User: The target is lysozyme from Pseudomonadota: MNKSRLKKNSALAAMVVAAVGGFEGLRLNAYPDPATKGPPWTVCYGSTHGVKRGDSHSLAECKAMLVKDLEIYANGIERCVTAPLPDARYVALVSFAYNVGPGAACKSSVVRLINQGRTRQGCDALLKWNRAAGIVFPGLTNRRKKERVLCLAGLK

The starting design is a 70-residue minibinder: NKLEKKIKKQQKAWKELIKDFEKEEEKFVKTNDDEETVEIFKLIIKMIKENQKKNQEEYIKEEKELYKEQ

Predicted structure:
């Protein structure tokens, strides 16, 4: 298995950690899903696996969890994106995959259009990914807009 | 009280996180010759800072609501 660009490039890794950490936000104490008012519980930078009510972590623990998890999503994006990715677009797609899952990201029109060389249209397609449980969430719309800005960076 | 301590701990963590990002930005400028890479990192930090105050206000509101329901 090849190492991702994150393990090979510390500047890029810092950018990905900052973007994903900033978009997910940090919560030291587990909090409930707003739709269910309970499970799944979320902690740190969006972690839900095995998270229970009352779970708590330090800032350092949350960062370590994020860094570990990001390799999975970076590898996922690298496996399905065949087009060259400037650093900003790489950050955008890894952040996108972290939020929606690497499978969904790889099957998206975002990735398909970018792979076809239709980069602007692919980046624009991020804006369609603003729903949770069939409902448009303004917070997702705002996140997709910021990811789109990064996706388009370096294009005229 | 317990709620107050929880909120202060979370707010302290956010302040530390922002300071860490600012230090990383400083390091980026000093150690990277690539202007595009530096500008991307600055853009990311700007995006995070712009939302921080609003995110903290929403967090406090949410925690107070959860506390009342207990």
């Amino acid at each position: 298995m090849n190492k991702s660009r994150l393990k090979k490039n510390s500047a890029l890794a810092a950018m990905v950690v900052a973007a994903v950490g900033g978009f997910e936000g940090l919560r030291l104490n587990a909090y409930p899903d707003p739709a269910t008012k309970g499970p799944p519980w979320t902690v740190c930078y969006g972690s839900t696996h095995g998270v229970k009510r009352g779970d708590s972590h330090s800032l350092a623990e949350c960062k370590a969890m994020l860094v570990k998890d990001l390799e999975i999503y970076a590898n996922g994006i690298e496996r399905c994106v065949t087009a060259p990715l400037p650093d900003a677009r790489y950050v955008a797609l890894v952040s996108f995959a972290y939020n929606v899952g690497p499978g969904a990201a790889c099957k998206s029109s975002v990735v398909r259009l970018i792979n076809q060389g239709r980069t602007r249209q692919g980046c624009d397609a991020l804006l369609k990914w603003n729903r949770a449980a069939g409902i448009v969430f303004p917070g997702l719309t705002n996140r997709r807009k910021k990811e789109r800005v990064l996706c388009l960076a370096g294009l005229k | 009280n317990k709620l107050e301590k929880k909120i202060k701990k979370q707010q302290k963590a956010w302040k530390e996180l922002i300071k860490d990002f600012e230090k990383e930005e400083e390091k980026f400028v000093k150690t990277n010759d690539d202007e595009e890479t530096v500008e991307i990192f600055k853009l990311i930090i700007k995006m995070i800072k712009e939302n921080q105050k609003k995110n903290q206000e929403e967090y406090i509101k949410e925690e107070k609501e959860l506390y009342k329901e207990q």

All structures and binding outcomes here are a computer model's predictions, not measurements.

What does Lys9Tyr do in the binder's first helix?

Model: Lys9 lies against Leu28 in a target loop. With tyrosine there, computed binding goes down. The ring also rests on Leu28, so the contacts don't explain the drop, and the starting sequence remains the working design.

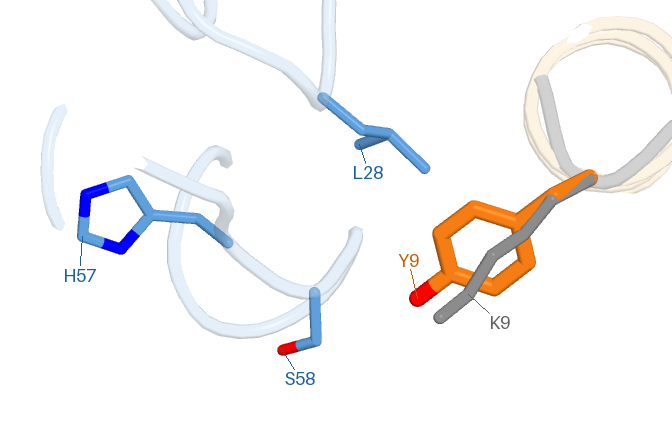
Lys9Tyr near target Leu28, His57 and Ser58, with the old side chain gray, the new one orange and target residues blue. Each close-up shows one of several predicted models, with close polar atoms joined by dashes; only those that persist from model to model count as bonds in the text.

User: What about Lys6Arg, a turn earlier?

Model: Lys6 rests on the target's Asn29. Predicted affinity is essentially unchanged. Arginine only grazes Asn29, while binder Glu16 settles against target Leu59. The swap preserves a long, positive side chain, which may be why it matters little. Lysine stays.

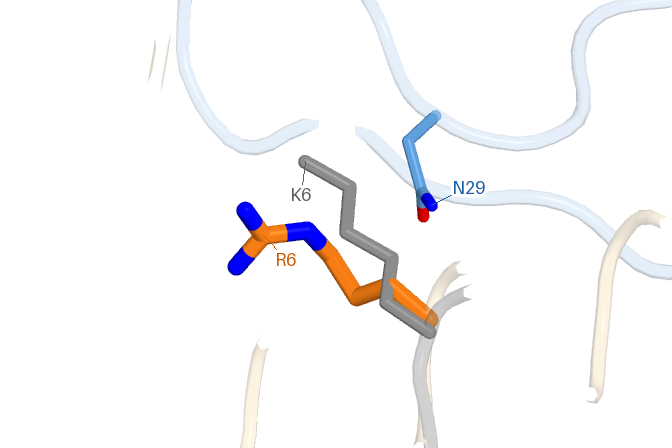
Lys6Arg beside target Asn29.

User: How does Ile48Leu fare in the second helix?

Model: Ile48 sits on Ala18 and Gly22 of a target helix. This mutant is predicted to bind more tightly and becomes the working design. Leucine covers the same residues, but its neighbors adjust. Binder Glu50 forms a salt bridge with target Lys146, and binder Phe21 and Met47 reach target Val17 and Leu150, respectively, though Phe28 and Met47 also give up some packing. Leucine branches farther from the backbone than isoleucine, which may let the helix seat better over such small target residues.

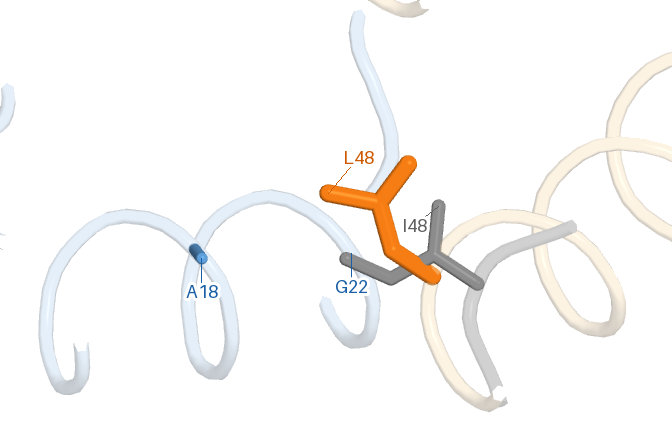
Ile48Leu with target Ala18 and Gly22.

User: And Glu69Arg, near the binder's C-terminus?

Model: Glu69 just brushes the target's Lys37. The calculation has no real preference, so the swap is dropped. Arginine finds no lasting partner, suggesting that this end contributes little.

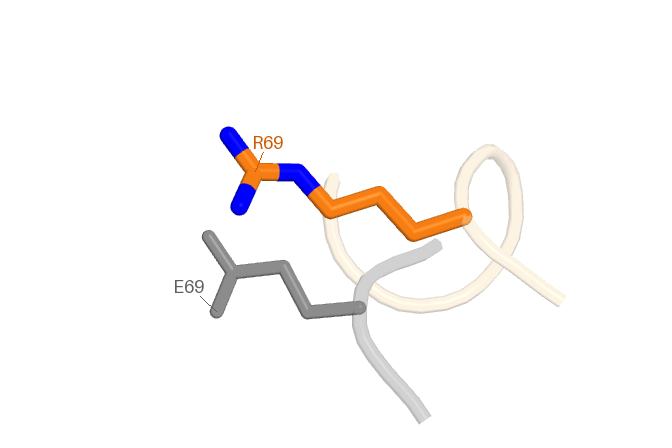
Glu69Arg, with the old binder overlaid on the new pose and no target residue near enough to draw.

User: What happens with Leu43Arg?

Model: Leu43, in the second helix, lightly touches target Val149 and Leu150. The mutant is less likely to bind, by the model. Arginine leans on Val149, but binder Met47 loses its contact there, and the salt bridge from binder Glu50 to target Lys146 disappears. A long, positive side chain probably disturbs this hydrophobic patch with a lysine beside it.

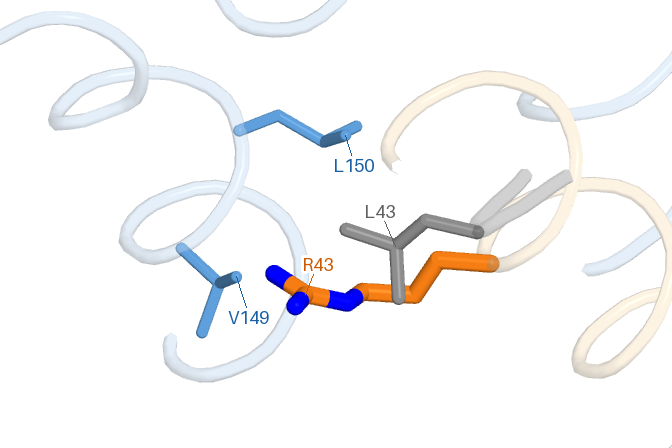
Leu43Arg next to target Val149 and Leu150.

User: Does Gln10Met change anything?

Model: Gln10 hydrogen-bonds to the target's backbone at Leu26 and Leu28 and lies against Arg27. Computed binding holds about level, and glutamine stays. Methionine packs along that same stretch, while binder Lys6, Lys9 and Leu66 lose their contacts. Its side chain cannot replace the hydrogen bonds, so they appear dispensable.

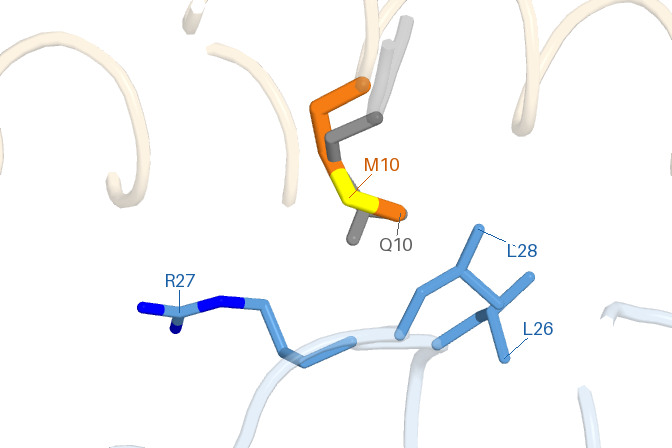
Gln10Met along target Leu26, Arg27 and Leu28.

User: What does the model make of Met47Val?

Model: Met47 reaches from the second helix across target Lys146, Val149 and Leu150. Predicted affinity falls. Valine touches Lys146 and Phe23 but misses Val149 and Leu150. Binder Leu43 picks up target Leu150 as binder Ile44 lets go of it. A short, branched side chain seems unable to span the surface that methionine covers.

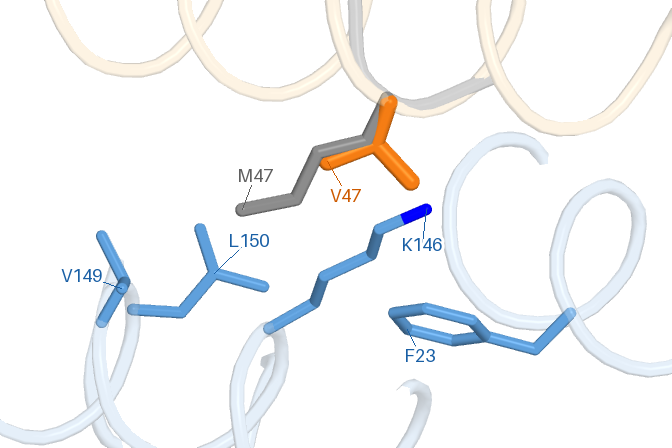
Met47Val among target Phe23, Lys146, Val149 and Leu150.

User: How about Tyr59Phe?

Model: Tyr59, farther along the second helix, lies against the target's Arg27. The mutant is predicted to bind about as well as the working design and is not adopted. Phenylalanine makes the same contact, so the hydroxyl seems to add little.

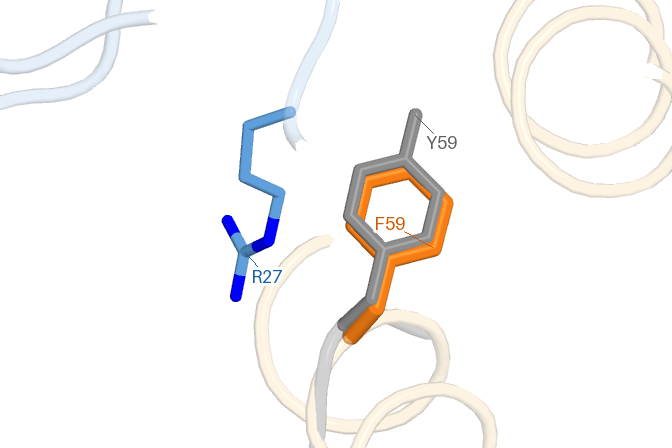
Tyr59Phe against target Arg27.

User: Back in the first helix, what does Gln10Tyr do?

Model: It replaces the glutamine bonded to the target's backbone at Leu26 and Leu28. Predicted affinity hardly moves, so Gln10 remains. Tyrosine only skims target Leu26 and Arg27, and binder Trp14 loses its hydrogen bond and packing with Leu26. Meanwhile, binder Phe21 gains target Ala14 and Met15, and binder Leu43 gains target Val149. Packing on the target's helices may offset the looser hold on its loop.

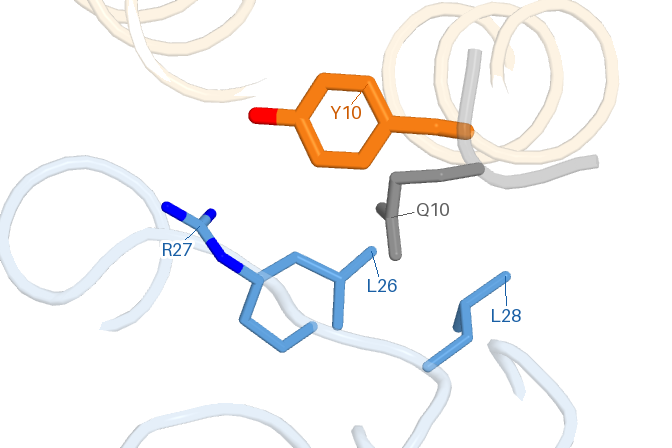
Gln10Tyr near target Leu26, Arg27 and Leu28.

User: And Phe41Ser?

Model: Phe41, in the second helix, covers target Ala14 and Met15. The calculation disfavors this swap. Serine scarcely reaches Met15, binder Ile44 comes off target Leu150, and binder Leu48 comes off target Gly22. Removing the large hydrophobic ring probably leaves a gap and loosens the packing along the helix.

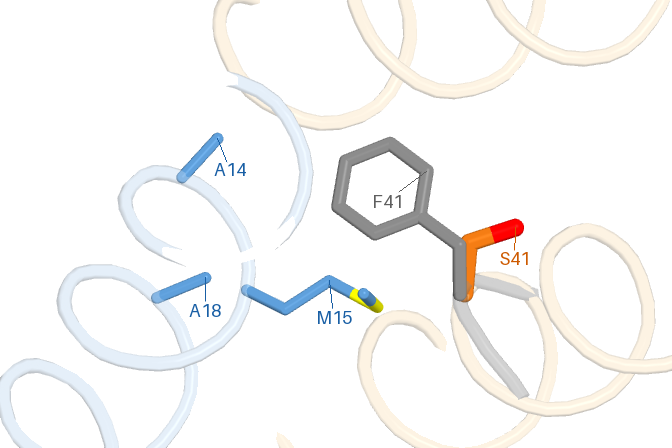
Phe41Ser with target Ala14, Met15 and Ala18.

User: What is the effect of Ala13Asn?

Model: The binder's Ala13, in the first helix, rests on target Leu28. Here computed binding goes down. Asparagine keeps that contact, but binder Lys6 and Lys9 leave target Asn29 and Leu28, and binder Gln10 loses its hydrogen bond to the Leu28 backbone. The Gln10Met mutant tolerates similar losses, so they don't clearly account for the result.

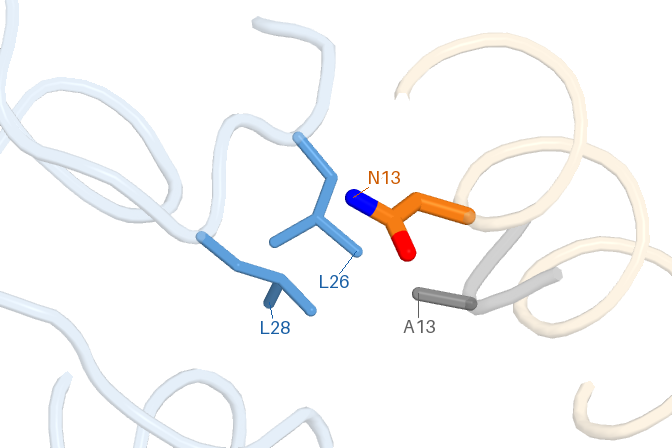
Ala13Asn beside target Leu26 and Leu28.

User: How does Glu69Lys compare with the working design?

Model: Glu69 has only its faint contact with target Lys37. By the model, the mutant is about as likely to bind, and it is set aside. Like arginine, lysine makes no stable contact, so the charge here seems unimportant.

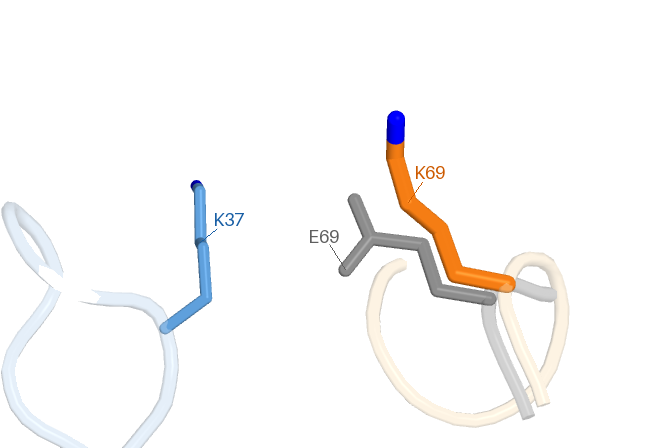
Glu69Lys and target Lys37.

User: What about Met47Leu?

Model: This replaces the methionine lying across target Lys146, Val149 and Leu150. The mutant is predicted to bind more weakly. Leucine retains only Lys146, binder Glu50 loses its salt bridge to that lysine, and binder Asn51 lifts off target Gly22. Since valine and leucine are both hydrophobic, methionine's advantage probably lies in its reach and flexibility.

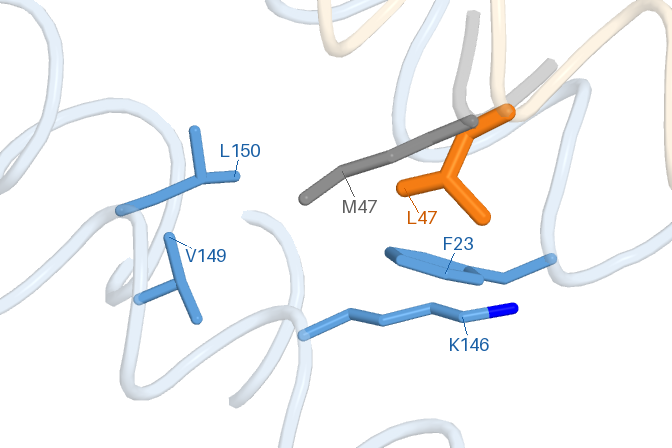
Met47Leu among target Phe23, Lys146, Val149 and Leu150.

User: What does Phe28Met do?

Model: In the working design, Phe28 of the first helix sits on target Ala11. Computed binding is much the same, and phenylalanine stays. Methionine also covers Ala11, suggesting that this contact doesn't need an aromatic ring.

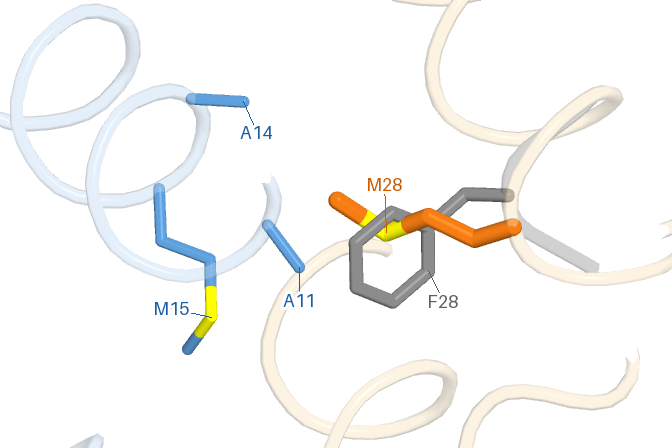
Phe28Met near target Ala11, Ala14 and Met15.

User: And Glu16Arg?

Model: Glu16, also in the first helix, is only just in contact with target Leu59. The calculation neither favors nor disfavors the swap, so it isn't kept. Arginine lies more fully against Leu59, presumably using its hydrocarbon stem, but neither that nor the reversed charge makes an evident difference.

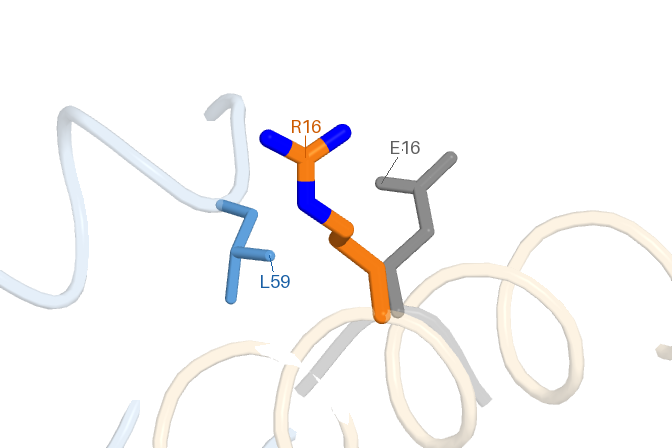
Glu16Arg beside target Leu59.

User: What happens with Ile44Ser?

Model: Ile44, in the second helix, nestles among target Met15, Ala18, Ala19 and Leu150. Predicted affinity falls sharply. Serine is left on the fringe of those residues, and binder Met47 shifts from target Val149 toward Phe23. A small polar side chain probably leaves a cavity in the hydrophobic center of the interface.

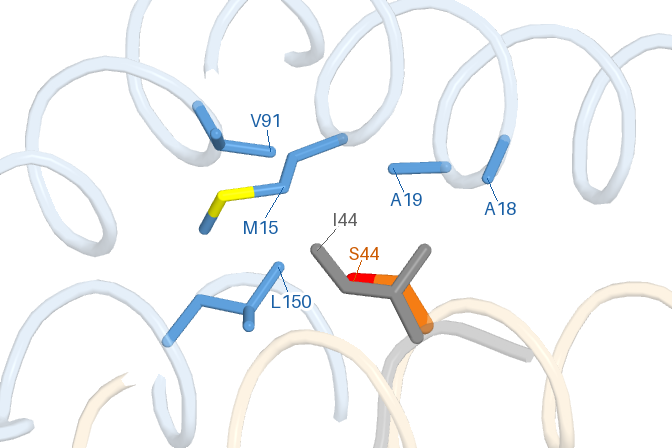
Ile44Ser among target Met15, Ala18, Ala19, Val91 and Leu150.

User: How does Ala13Asp fare?

Model: It replaces the alanine resting on target Leu28. Computed binding goes up, and this mutant becomes the working design, with Leu48 retained. Aspartate still touches Leu28. Binder Trp14 gains target Gly22, and binder Phe21 gains target Ala14 and Met15, while binder Lys6, Lys9 and Gln10 lose packing on the loop. Asparagine is nearly the same size yet is disfavored, so the negative charge may be what helps. No salt bridge from Asp13 appears, however, leaving the reason uncertain.

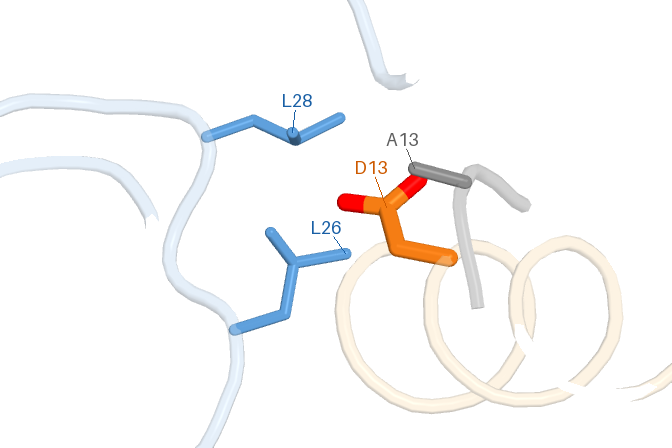
Ala13Asp beside target Leu26 and Leu28.

User: What about Ile44Trp?

Model: In the updated working design, Ile44 sits on target Met15 and Ala18. The mutant is far less likely to bind, by the model. It yields no reliable bound arrangement, so its contacts can't be interpreted. Tryptophan is probably too bulky for a site that serine underfills, and isoleucine stays.

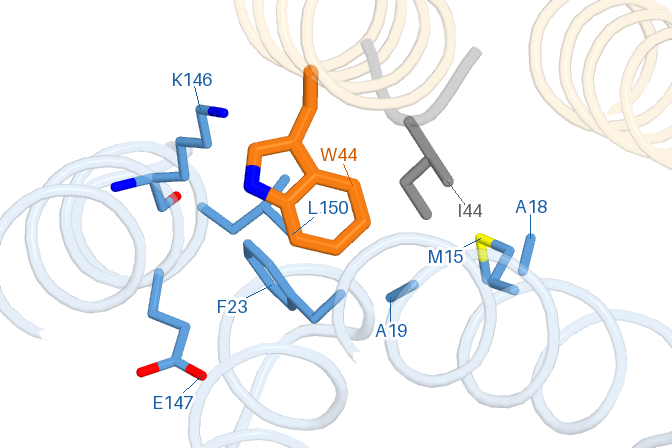
Ile44Trp with target residues including Met15, Ala18, Ala19 and Leu150.

User: Which design comes out best overall?

Model: The one carrying Ala13Asp + Ile48Leu. It is predicted to bind much more tightly than the starting design, and the model is confident in its interface.

Its sequence is: NKLEKKIKKQQKDWKELIKDFEKEEEKFVKTNDDEETVEIFKLIIKMLKENQKKNQEEYIKEEKELYKEQ

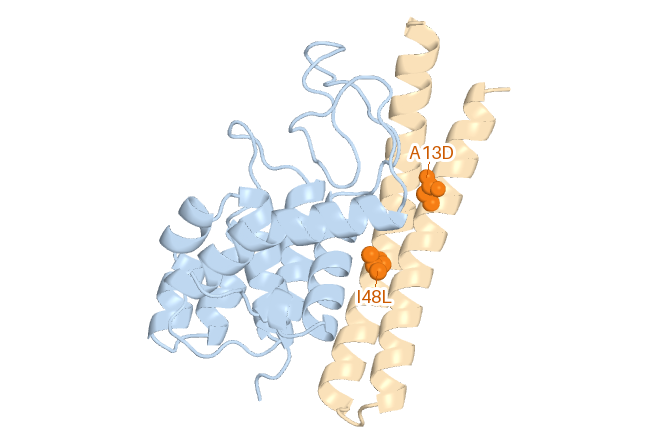
The final complex, with the target pale blue, the binder pale orange and the side chains that differ from the start as orange spheres.

User: So what does this target want from a binder?

Model: The predictions favor well-fitted hydrophobic side chains over the target's helical surface, from Ala11 to Gly22 and around Val149 and Leu150. Binder position 44 is the most sensitive, with medium-sized isoleucine far ahead of serine or tryptophan. Around it, the calculation prefers a large hydrophobic residue such as phenylalanine at 41, flexible methionine at 47, and leucine at 43 and 48. At binder position 13, by the target's loop, it favors aspartate over alanine, and both over asparagine.

In the final model, acidic binder residues also pair with the target's positive charges: Asp20 and Glu24 with Lys63, Glu50 with Lys146, Glu62 and Glu63 with Arg27, and Glu69 with Lys37. Of these, only position 69 is varied, with little effect on an earlier working design, so the value of these salt bridges is unproven. Binder positions 6, 10, 16, 28 and 59 also tolerate the swaps tried.

For predicted affinity, the things to avoid are tyrosine at binder position 9, arginine at 43, shorter branched residues at 47, a small polar residue at 41 or 44, and too much bulk at 44.